Side-chain replacements in a minibinder against serine acetyltransferase from Bacillota

Target sequence: MYKKIKSKQDLNNFIKADQKAMGISKVTVKMELNSLFVPQIWKYEILLRKLEYHINSNNKIMSKIIEIRFKRLGMKLGFTVEPNVFGPGLCLCHSGTIVINGNCKIGANARIHAGVNIGNYSRFDENWTPDNAPIMGDNVYIGPGAKLFGKINIGNNVAIGANAVVNKDVPDNVTVGGVPAKIINHKGSEGLIIYGADVNYKKEGC

Starting binder (71 residues): SEEEEMEAKYRLLERIFERVAASPTPLSAEQYDRLYRRLRRRGFTEKEAAQVVNVLKEDAGDDADLLEDFL

Modelled complex:
């Protein structure tokens, strides 16, 4: 579990980790002077981290203001993402529908493609409870269109194939695919993600 | 109650941002001053009202402050 963003230093560290994970090697002078030159998905992730900072600092008015901006941009990009779900080094790869339940906990360096839904069981499912959502480790690659749901644990360095339906636990260092998802091989996410964060950096309890 | 007052502030903020976003032209300095005074009448502190107006100005123009604390 990664430490929540509570300081300006935490905020800057998370933003830099996300920047690196997205392959944005430097901030140009144009970006510094005019946010129109900032890639829109990175702008969304900056707003996410600022929202986390203000929520975790109990800044109610500022968190509401940032939330409004964040949700508006999310609607334009197709993203429904909640604060305090993701560790540093997040990459939301392309605009398009991405829906992540707010009770998820996802580690560092997650790489998530469009069409992904990560959530609870259906509200009408006998297994539904308000808090059931996937928990995932570090360095998880989630291919386009994958659906992950229920009270499941996804390990570290996992790759989830395109259009996979994952409803059971997934161990470390595997690739899964299919409907329902099964282990395809033991290669995992290596070579599929850009590492924005050191996985031991700022973990809660450290 | 305090919770009811905060919810009223949140609903006002949502309406203000929607209205400013829907405006076909940038707001004038006078219009921003009028928003500041409206926020003050609705119980926002000087600091809170200034923060709201500053963010609205950022949304209407250059978002340079998006990266300011980062750099």
């Amino acid at each position: 579990m990664y430490k929540k963003i509570k300081s300006k230093q935490d905020l800057n560290n998370f933003i830099k980790a996300d920047q690196k994970a997205m392959g944005i090697s430097k901030v140009t002078v144009k970006m510094e002077l005019n946010s129109l030159f900032v890639p829109q998905i990175w702008k969304y992730e900056i707003l996410l981290r600022k929202l986390e900072y203000h929520i975790n600092s109990n800044n109610k008015i500022m968190s509401k203001i940032i939330e409004i901006r964040f949700k508006r941009l999310g609607m334009k990009l197709g993203f429904t993402v909640e604060p305090n779900v993701f560790g540093p080094g997040l990459c939301l790869c392309h605009s398009g529908t991405i829906v992540i339940n707010g009770n998820c906990k996802i580690g560092a360096n997650a790489r998530i493609h469009a069409g992904v839904n990560i959530g609870n069981y259906s509200r009408f499912d006998e297994n539904w409870t308000p808090d059931n959502a996937p928990i995932m480790g570090d360095n998880v690659y989630i291919g386009p269109g994958a659906k992950l749901f229920g009270k499941i644990n996804i390990g570290n360095n996992v790759a989830i194939g395109a259009n996979a339906v994952v409803n059971k636990d997934v161990p470390d260092n595997v690739t899964v695919g299919g409907v329902p998802a099964k282990i395809i091989n033991h290669k995992g996410s290596e070579g599929l993600i850009i590492y924005g964060a050191d996985v031991n950096y700022k973990k809660e309890g450290c | 109650s305090e919770e009811e007052e905060m919810e009223a502030k949140y609903r006002l903020l949502e309406r203000i941002f929607e209205r400013v976003a829907a405006s076909p032209t940038p707001l004038s300095a006078e219009q921003y001053d009028r928003l500041y005074r409206r926020l003050r009448r609705r119980g926002f502190t000087e600091k809170e009202a200034a923060q709201v107006v500053n963010v609205l100005k950022e949304d209407a123009g250059d978002d340079a402050d998006l990266l300011e604390d980062f750099l």

The site is largely helical. Helices 1 and 3 of the starting binder cover a hydrophobic patch on the target (I61, M62, I65 and I68) bordered by the basic residues K64 and R69, while the binder's C-terminal tail reaches toward target I15, V27 and K43. All structures and outcomes here are computed, and no binding has been measured. Each variant is compared with the parent sequence, the best design up to that point.

1. Model output for D59N/D62N: impaired binding to the target. Binder D59, in helix 3, forms a salt bridge with target R69, whereas the neutral N59 only grazes it. Binder position 62, in the tail, has marginal contact before and after. The lost charge pair is the likelier cause, and the parent sequence stays.

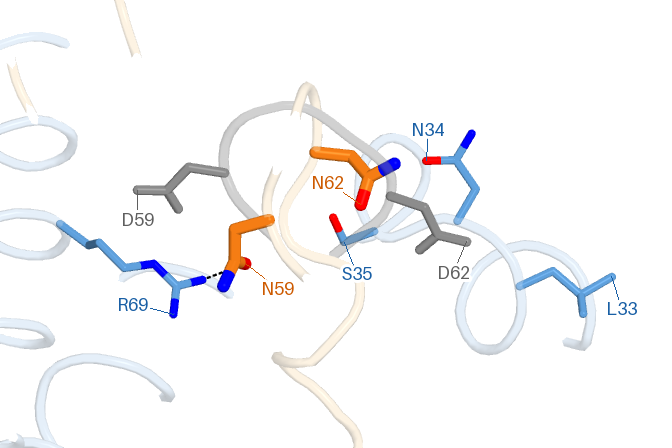
D59N and D62N near target L33, N34, S35 and R69, with old side chains in gray, new ones in orange and target residues in blue. Dashes in these pictures mark polar contacts in a single prediction; the description keeps to bonds found in a majority of the models.

2. In the M6L/Y10R/V55L variant, the predicted interaction is greatly weakened. In the parent sequence, M6 and Y10 of helix 1 lie by target K60, I61 and K64, and V55 of helix 3 rests on target I65 and R69. The variant cannot be placed reliably and is dropped. An arginine facing lysines may be repelled, and a larger residue at 55 may crowd the helix.

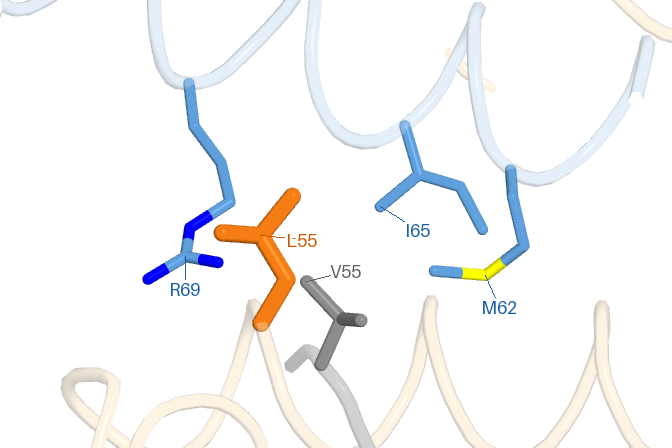
V55L near target M62, I65 and R69, with the variant laid onto the parent's pose.

3. If the binder is given E18D/D59N/L66I, it will likely bind the target worse. D18 in helix 1 gains a salt bridge with target R72, but N59 trades its bridge with target R69 for a hydrogen bond. The tail isoleucine lacks leucine's contact with target I46 and backbone hydrogen bond to target K50. These losses appear to outweigh the gain, and the parent sequence is kept.

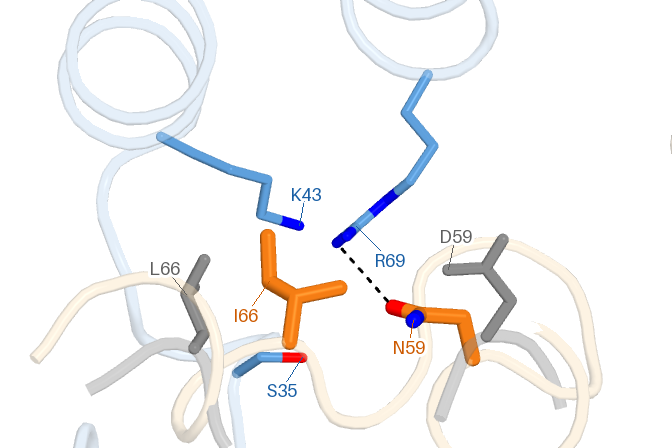
L66I and D59N near target S35, K43 and R69, with the old binder laid onto the new pose.

4. Model output for Y10W/E18W: severely impaired binding. Both positions are in helix 1, where Y10 leans on target K64 and E18 skims target R72. The bulky indole rings may not fit, but without a dependable pose this remains conjecture. Neither replacement is retained.

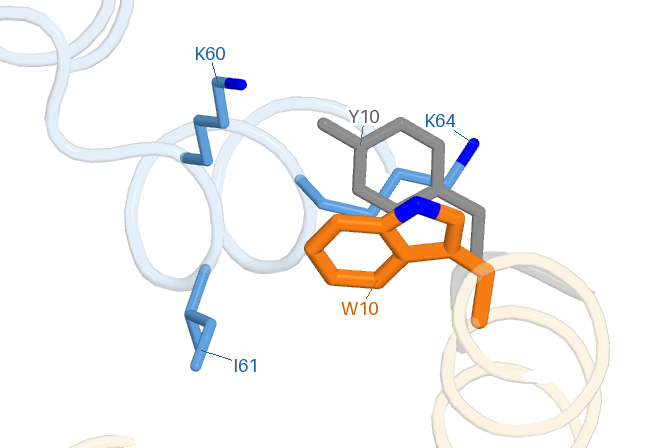
Y10W beside target K60, I61 and K64.

5. In the Y10F/E58W variant, the predicted interaction is strengthened. Lacking the tyrosine hydroxyl, F10 extends its contact from target K64 to K60 and I61, plausibly because a nonpolar ring suits isoleucine and the lysine stems. W58 in helix 3 gives up glutamate's salt bridge with target R69 but meets target N34, S35, V38 and K43, with a backbone hydrogen bond to S35. The pose shifts, bringing binder M6 and K9 against target I61 and binder L13 against target I65, while binder D63 loses its links to target S35 and R69. Either replacement could be responsible, and both enter the parent sequence.

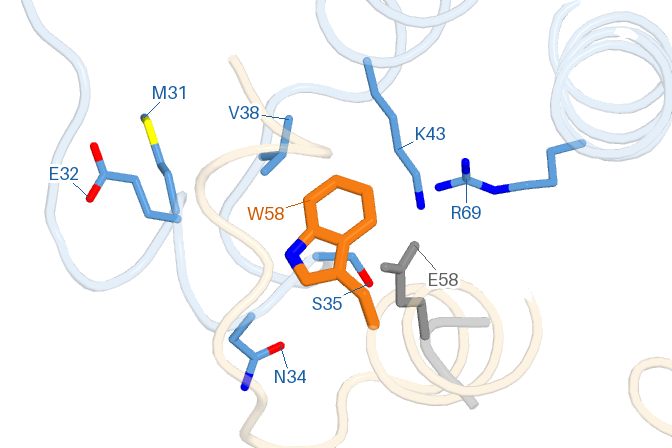
E58W among target N34, S35, V38, K43 and R69.

6. If the binder is given E48W/V55I/F70L, it will likely bind much worse. In helix 3, W48 adds contact with target M62, and I55 with target M62 and I65, while tail residue 70 moves from target I46 to I15. However, binder K9 and F10 both leave target I61. Added bulk on helix 3 may pry helix 1 away, and the variant is discarded.

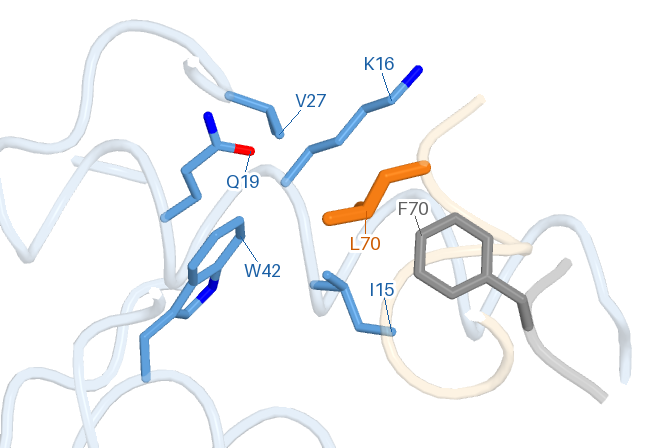
F70L near target I15, V27 and W42, with the old binder laid onto the new pose.

7. Model output for S1G/Q31E: impaired binding. Neither the binder's N-terminus nor position 31 in helix 2 touches the target consistently, before or after, and binder V55 even regains target I65. The contacts do not explain this result. The parent sequence is unchanged.

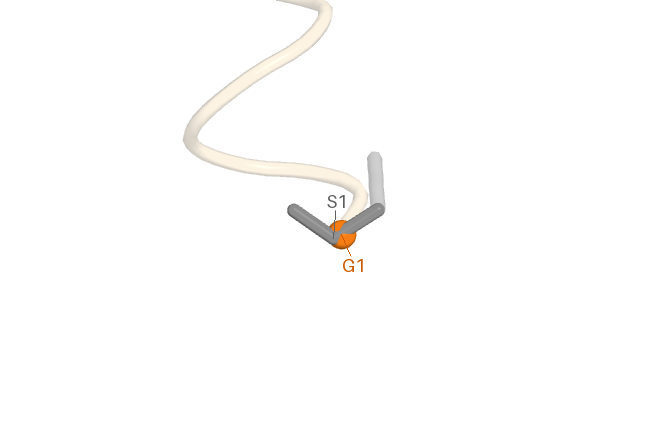
S1G, with no target residue close enough to be drawn.

8. In the M6L/V55G variant, the computed interaction is strengthened. L6 keeps methionine's contacts with target K60 and I61. G55 nearly loses touch with target R69, but nearby binder E48 gains target M62, and binder Q51 gains target I65 and I66. Removing the valine side chain may let helix 3 settle closer, although its effect is not separated from that of L6. Both replacements are carried forward.

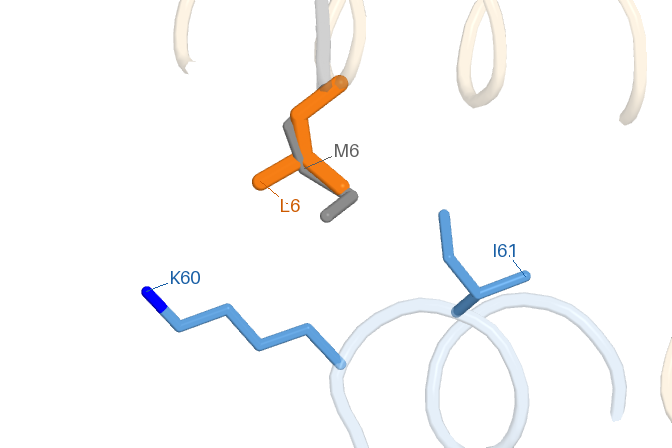
M6L against target K60 and I61.

9. If the binder is given F17Y/A21V, it will likely bind far worse. Binder F17, in helix 1, lies against target I65, I68 and R69, with A21 just within reach of target R72. No reliable complex emerges for the variant, which is set aside. A hydroxyl may be poorly tolerated among the isoleucines, or valine may be too large at 21.

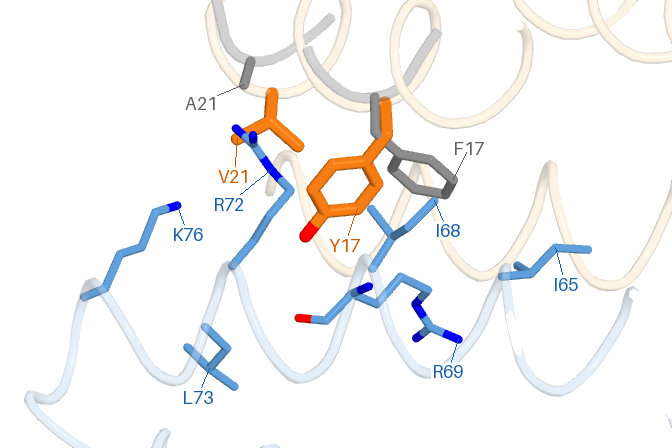
F17Y and A21V near target I65, I68, R69 and R72, with the variant laid onto the parent's pose.

10. Model output for F10N/W58Y: impaired binding. The small, polar N10 keeps only target K64, losing K60 and I61. Y58 retains target K43, touches L73 and hydrogen-bonds to Q40, but leaves S35, I46 and L47. As the pose shifts, binder F17 and Q51 lose target I65, and the salt bridge from binder D59 to target R69 breaks. Poorer coverage of the hydrophobic patch is a plausible cause, and the parent sequence stands.

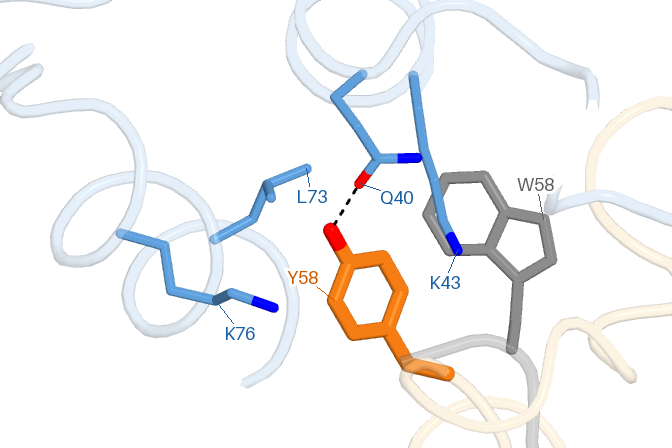
W58Y near target Q40, K43 and L73, with the old binder laid onto the new pose.

11. In the E14D/Q51F variant, the predicted interaction is essentially preserved. The shorter D14 in helix 1 still forms a salt bridge with target K64, though it no longer lies along that lysine. F51 keeps glutamine's contacts with target M62, I65 and I66 and adds H54. Both replacements may be neutral, or they may offset each other; neither is adopted.

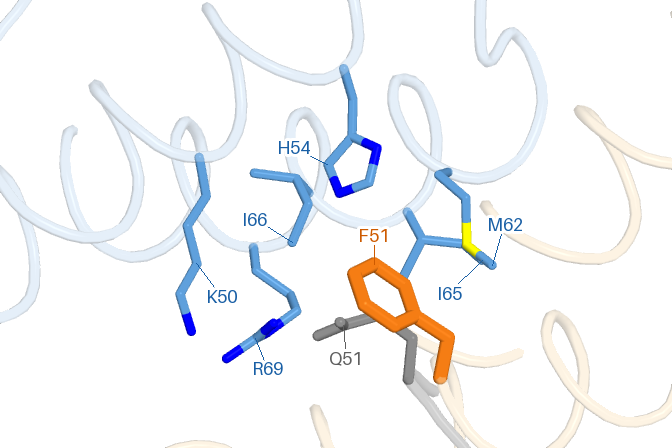
Q51F near target H54, M62, I65 and I66.

12. If the binder is given F10R/F17E/P26T, it will likely bind much worse. R10 loses target I61 and only brushes the like-charged K60 and K64. E17 forms a salt bridge with target R72 and keeps I68, but loses I65 and R69. Binder loop position 26 has no lasting contact in either form. A new charge pair seems a poor substitute for the aromatic rings, and the parent sequence remains.

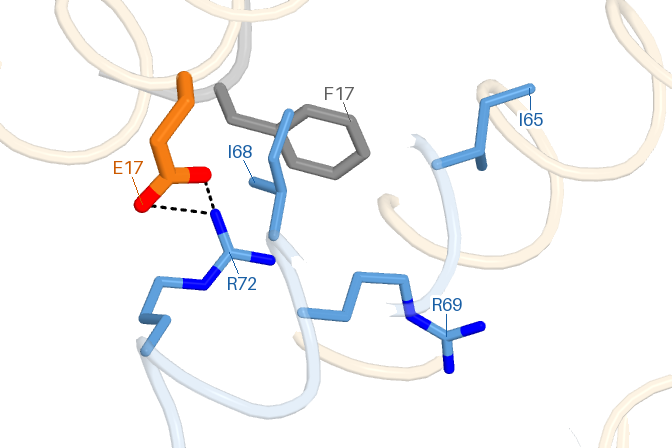
F17E near target I65, I68, R69 and R72.

13. Model output for L6F/F10L: impaired binding. After this exchange within helix 1, F6 touches target K60 and I61 just as leucine does, while L10 reaches only target K64. Binder L13 also loses that lysine, though binder L66 gains target E32. Leucine at 10 is hydrophobic but perhaps too short to replace the ring. The exchange is not kept.

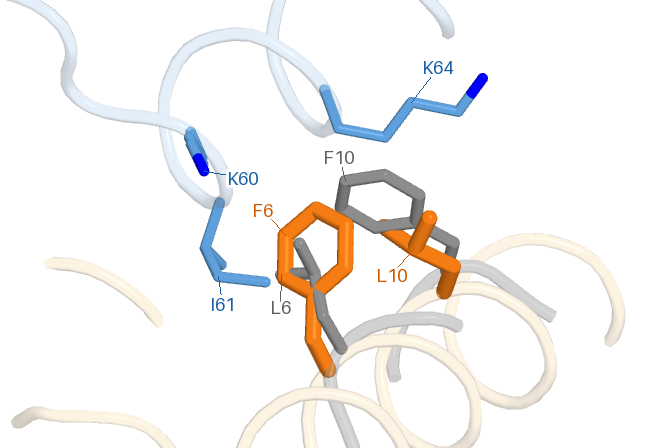
L6F and F10L beside target K60, I61 and K64.

14. In the W58A/D63I/L67D variant, the modelled interaction is strengthened. A58 surrenders tryptophan's contacts with target S35, K43, I46 and L47, including the backbone hydrogen bonds. In the tail, position 63 still only skims target L33, and position 67 still has no persistent partner. The gain lies elsewhere, in a salt bridge from binder D65 to target R69. The tail may rearrange to allow it, and the tryptophan appears dispensable in this setting. All three replacements join the parent sequence.

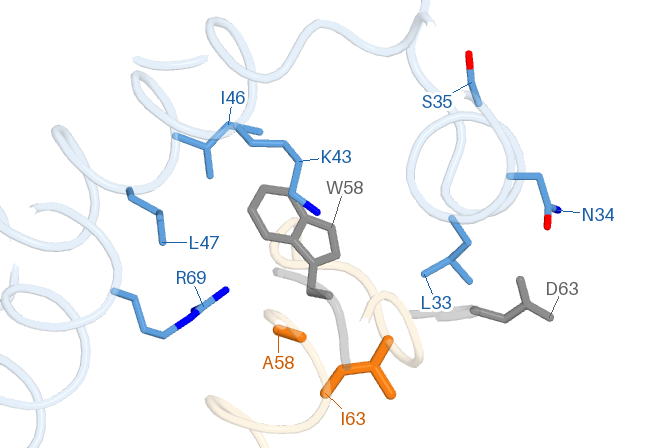
W58A and D63I near target L33, S35, K43, I46, L47 and R69.

15. If the binder is given F17V/L66R, it will likely bind far worse. V17 retains target I68 but falls short of I65 and R69, and tail R66 loses leucine's contact with target V27. Each replacement removes nonpolar contact, so either could contribute. The variant is dropped.

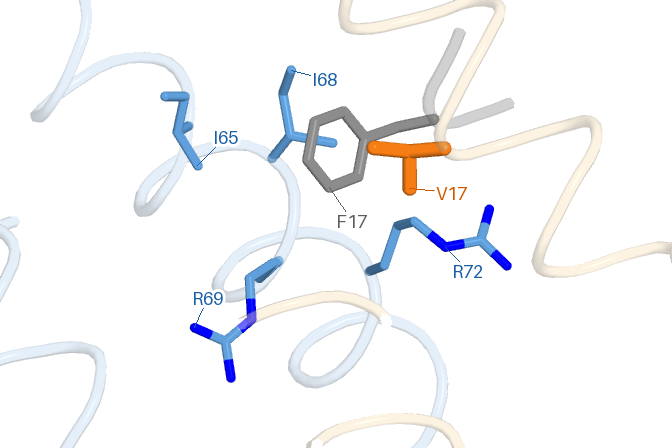
F17V near target I65, I68, R69 and R72.

16. Model output for L6F/F10L, now on the updated parent sequence: impaired binding again. F6 preserves the contacts with target K60 and I61, and L10 once more keeps only target K64. The repeat supports the inference that a ring at 6 cannot replace one at 10. The parent sequence is retained.

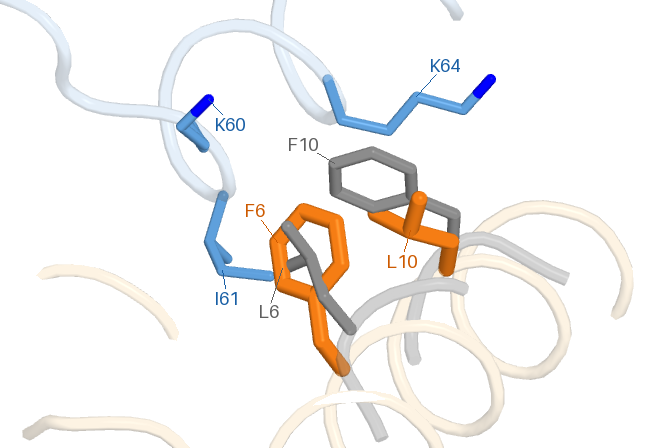
L6F and F10L with target K60, I61 and K64.

17. In the K9L/F44W/V52L variant, the predicted interaction is greatly weakened. In the parent sequence, K9 of helix 1 and loop residue F44 flank target I61, and V52 of helix 3 sits on target I65. The variant has no trustworthy pose and is not pursued. Larger side chains at 44 and 52 may overfill the interface, but the cause is unresolved.

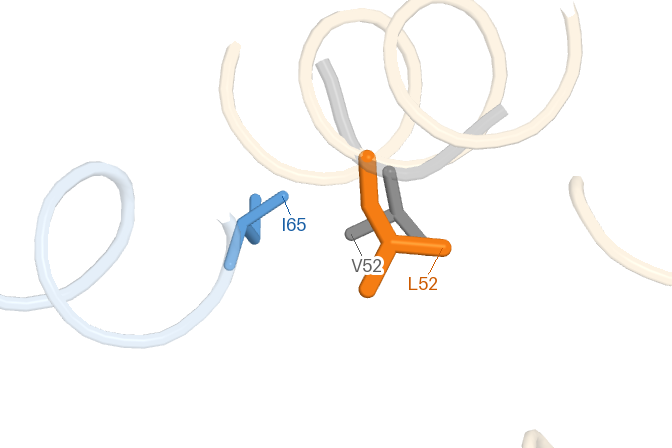
V52L beside target I65, with the variant laid onto the parent's pose.

18. If the binder is given L6F/E14A, it will likely bind much worse. A14 loses glutamate's salt bridge with target K64 and most of its contact with target I68. F6 spreads onto target K64, while binder F10 loses target K60 and I61 and binder L13 loses K64. Both the missing charge and competition between neighboring rings may contribute, and the parent sequence is kept.

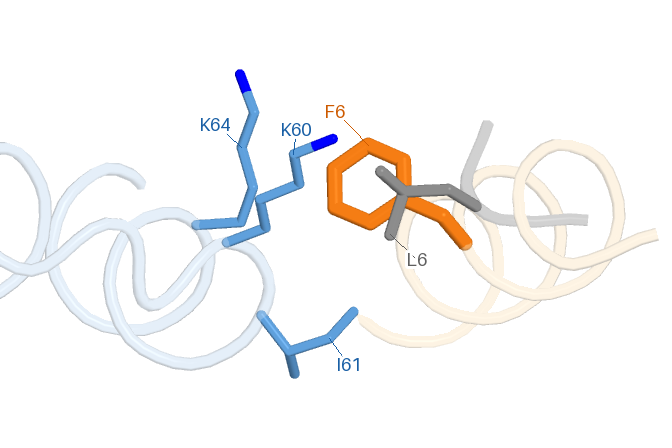
L6F against target K60, I61 and K64.

The best design overall is variant 14, which differs from the start by M6L/Y10F/V55G/E58A/D63I/L67D. It is predicted to bind far better than the starting binder, with a confidently modelled interface.

Final sequence: SEEEELEAKFRLLERIFERVAASPTPLSAEQYDRLYRRLRRRGFTEKEAAQVVNGLKADAGDIADLDEDFL

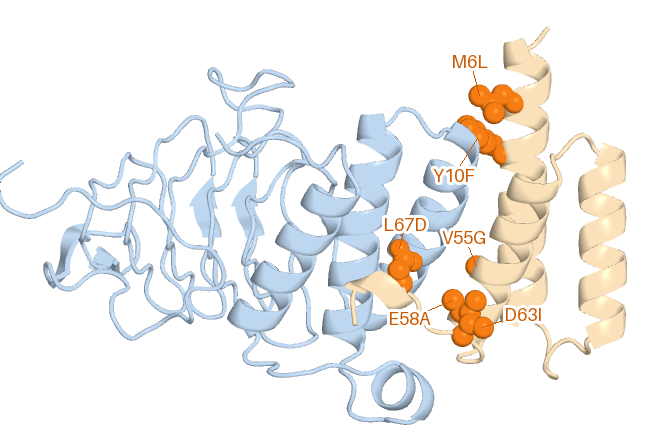
The final complex, with the target in pale blue, the binder in pale orange and side chains that differ from the start as orange spheres.

Because the replacements were made in groups, preferences at single positions are inferences. The predictions favor close nonpolar coverage of target I61, I65 and I68, led by phenylalanines at binder positions 10 and 17. Binder L6, K9, L13, F44, E48, Q51 and V52 complete this surface, and tail residues L66 and F70 reach target V27 and I15. At the basic rim, the predictions favor acidic partners: glutamate, or perhaps aspartate, at binder 14 for target K64, and binder D59 and D65 for target R69. Glycine suits binder 55, alanine suffices at 58, and 51 appears to accept a ring.

The predictions argue against replacing either central phenylalanine with a charged, polar or smaller residue, neutralizing binder 14 or 59, and putting a ring at 6. They also disfavor added bulk at binder 44, 48, 52 and 55, where a side chain that gains contacts of its own may cost its neighbors their hold on the hydrophobic patch.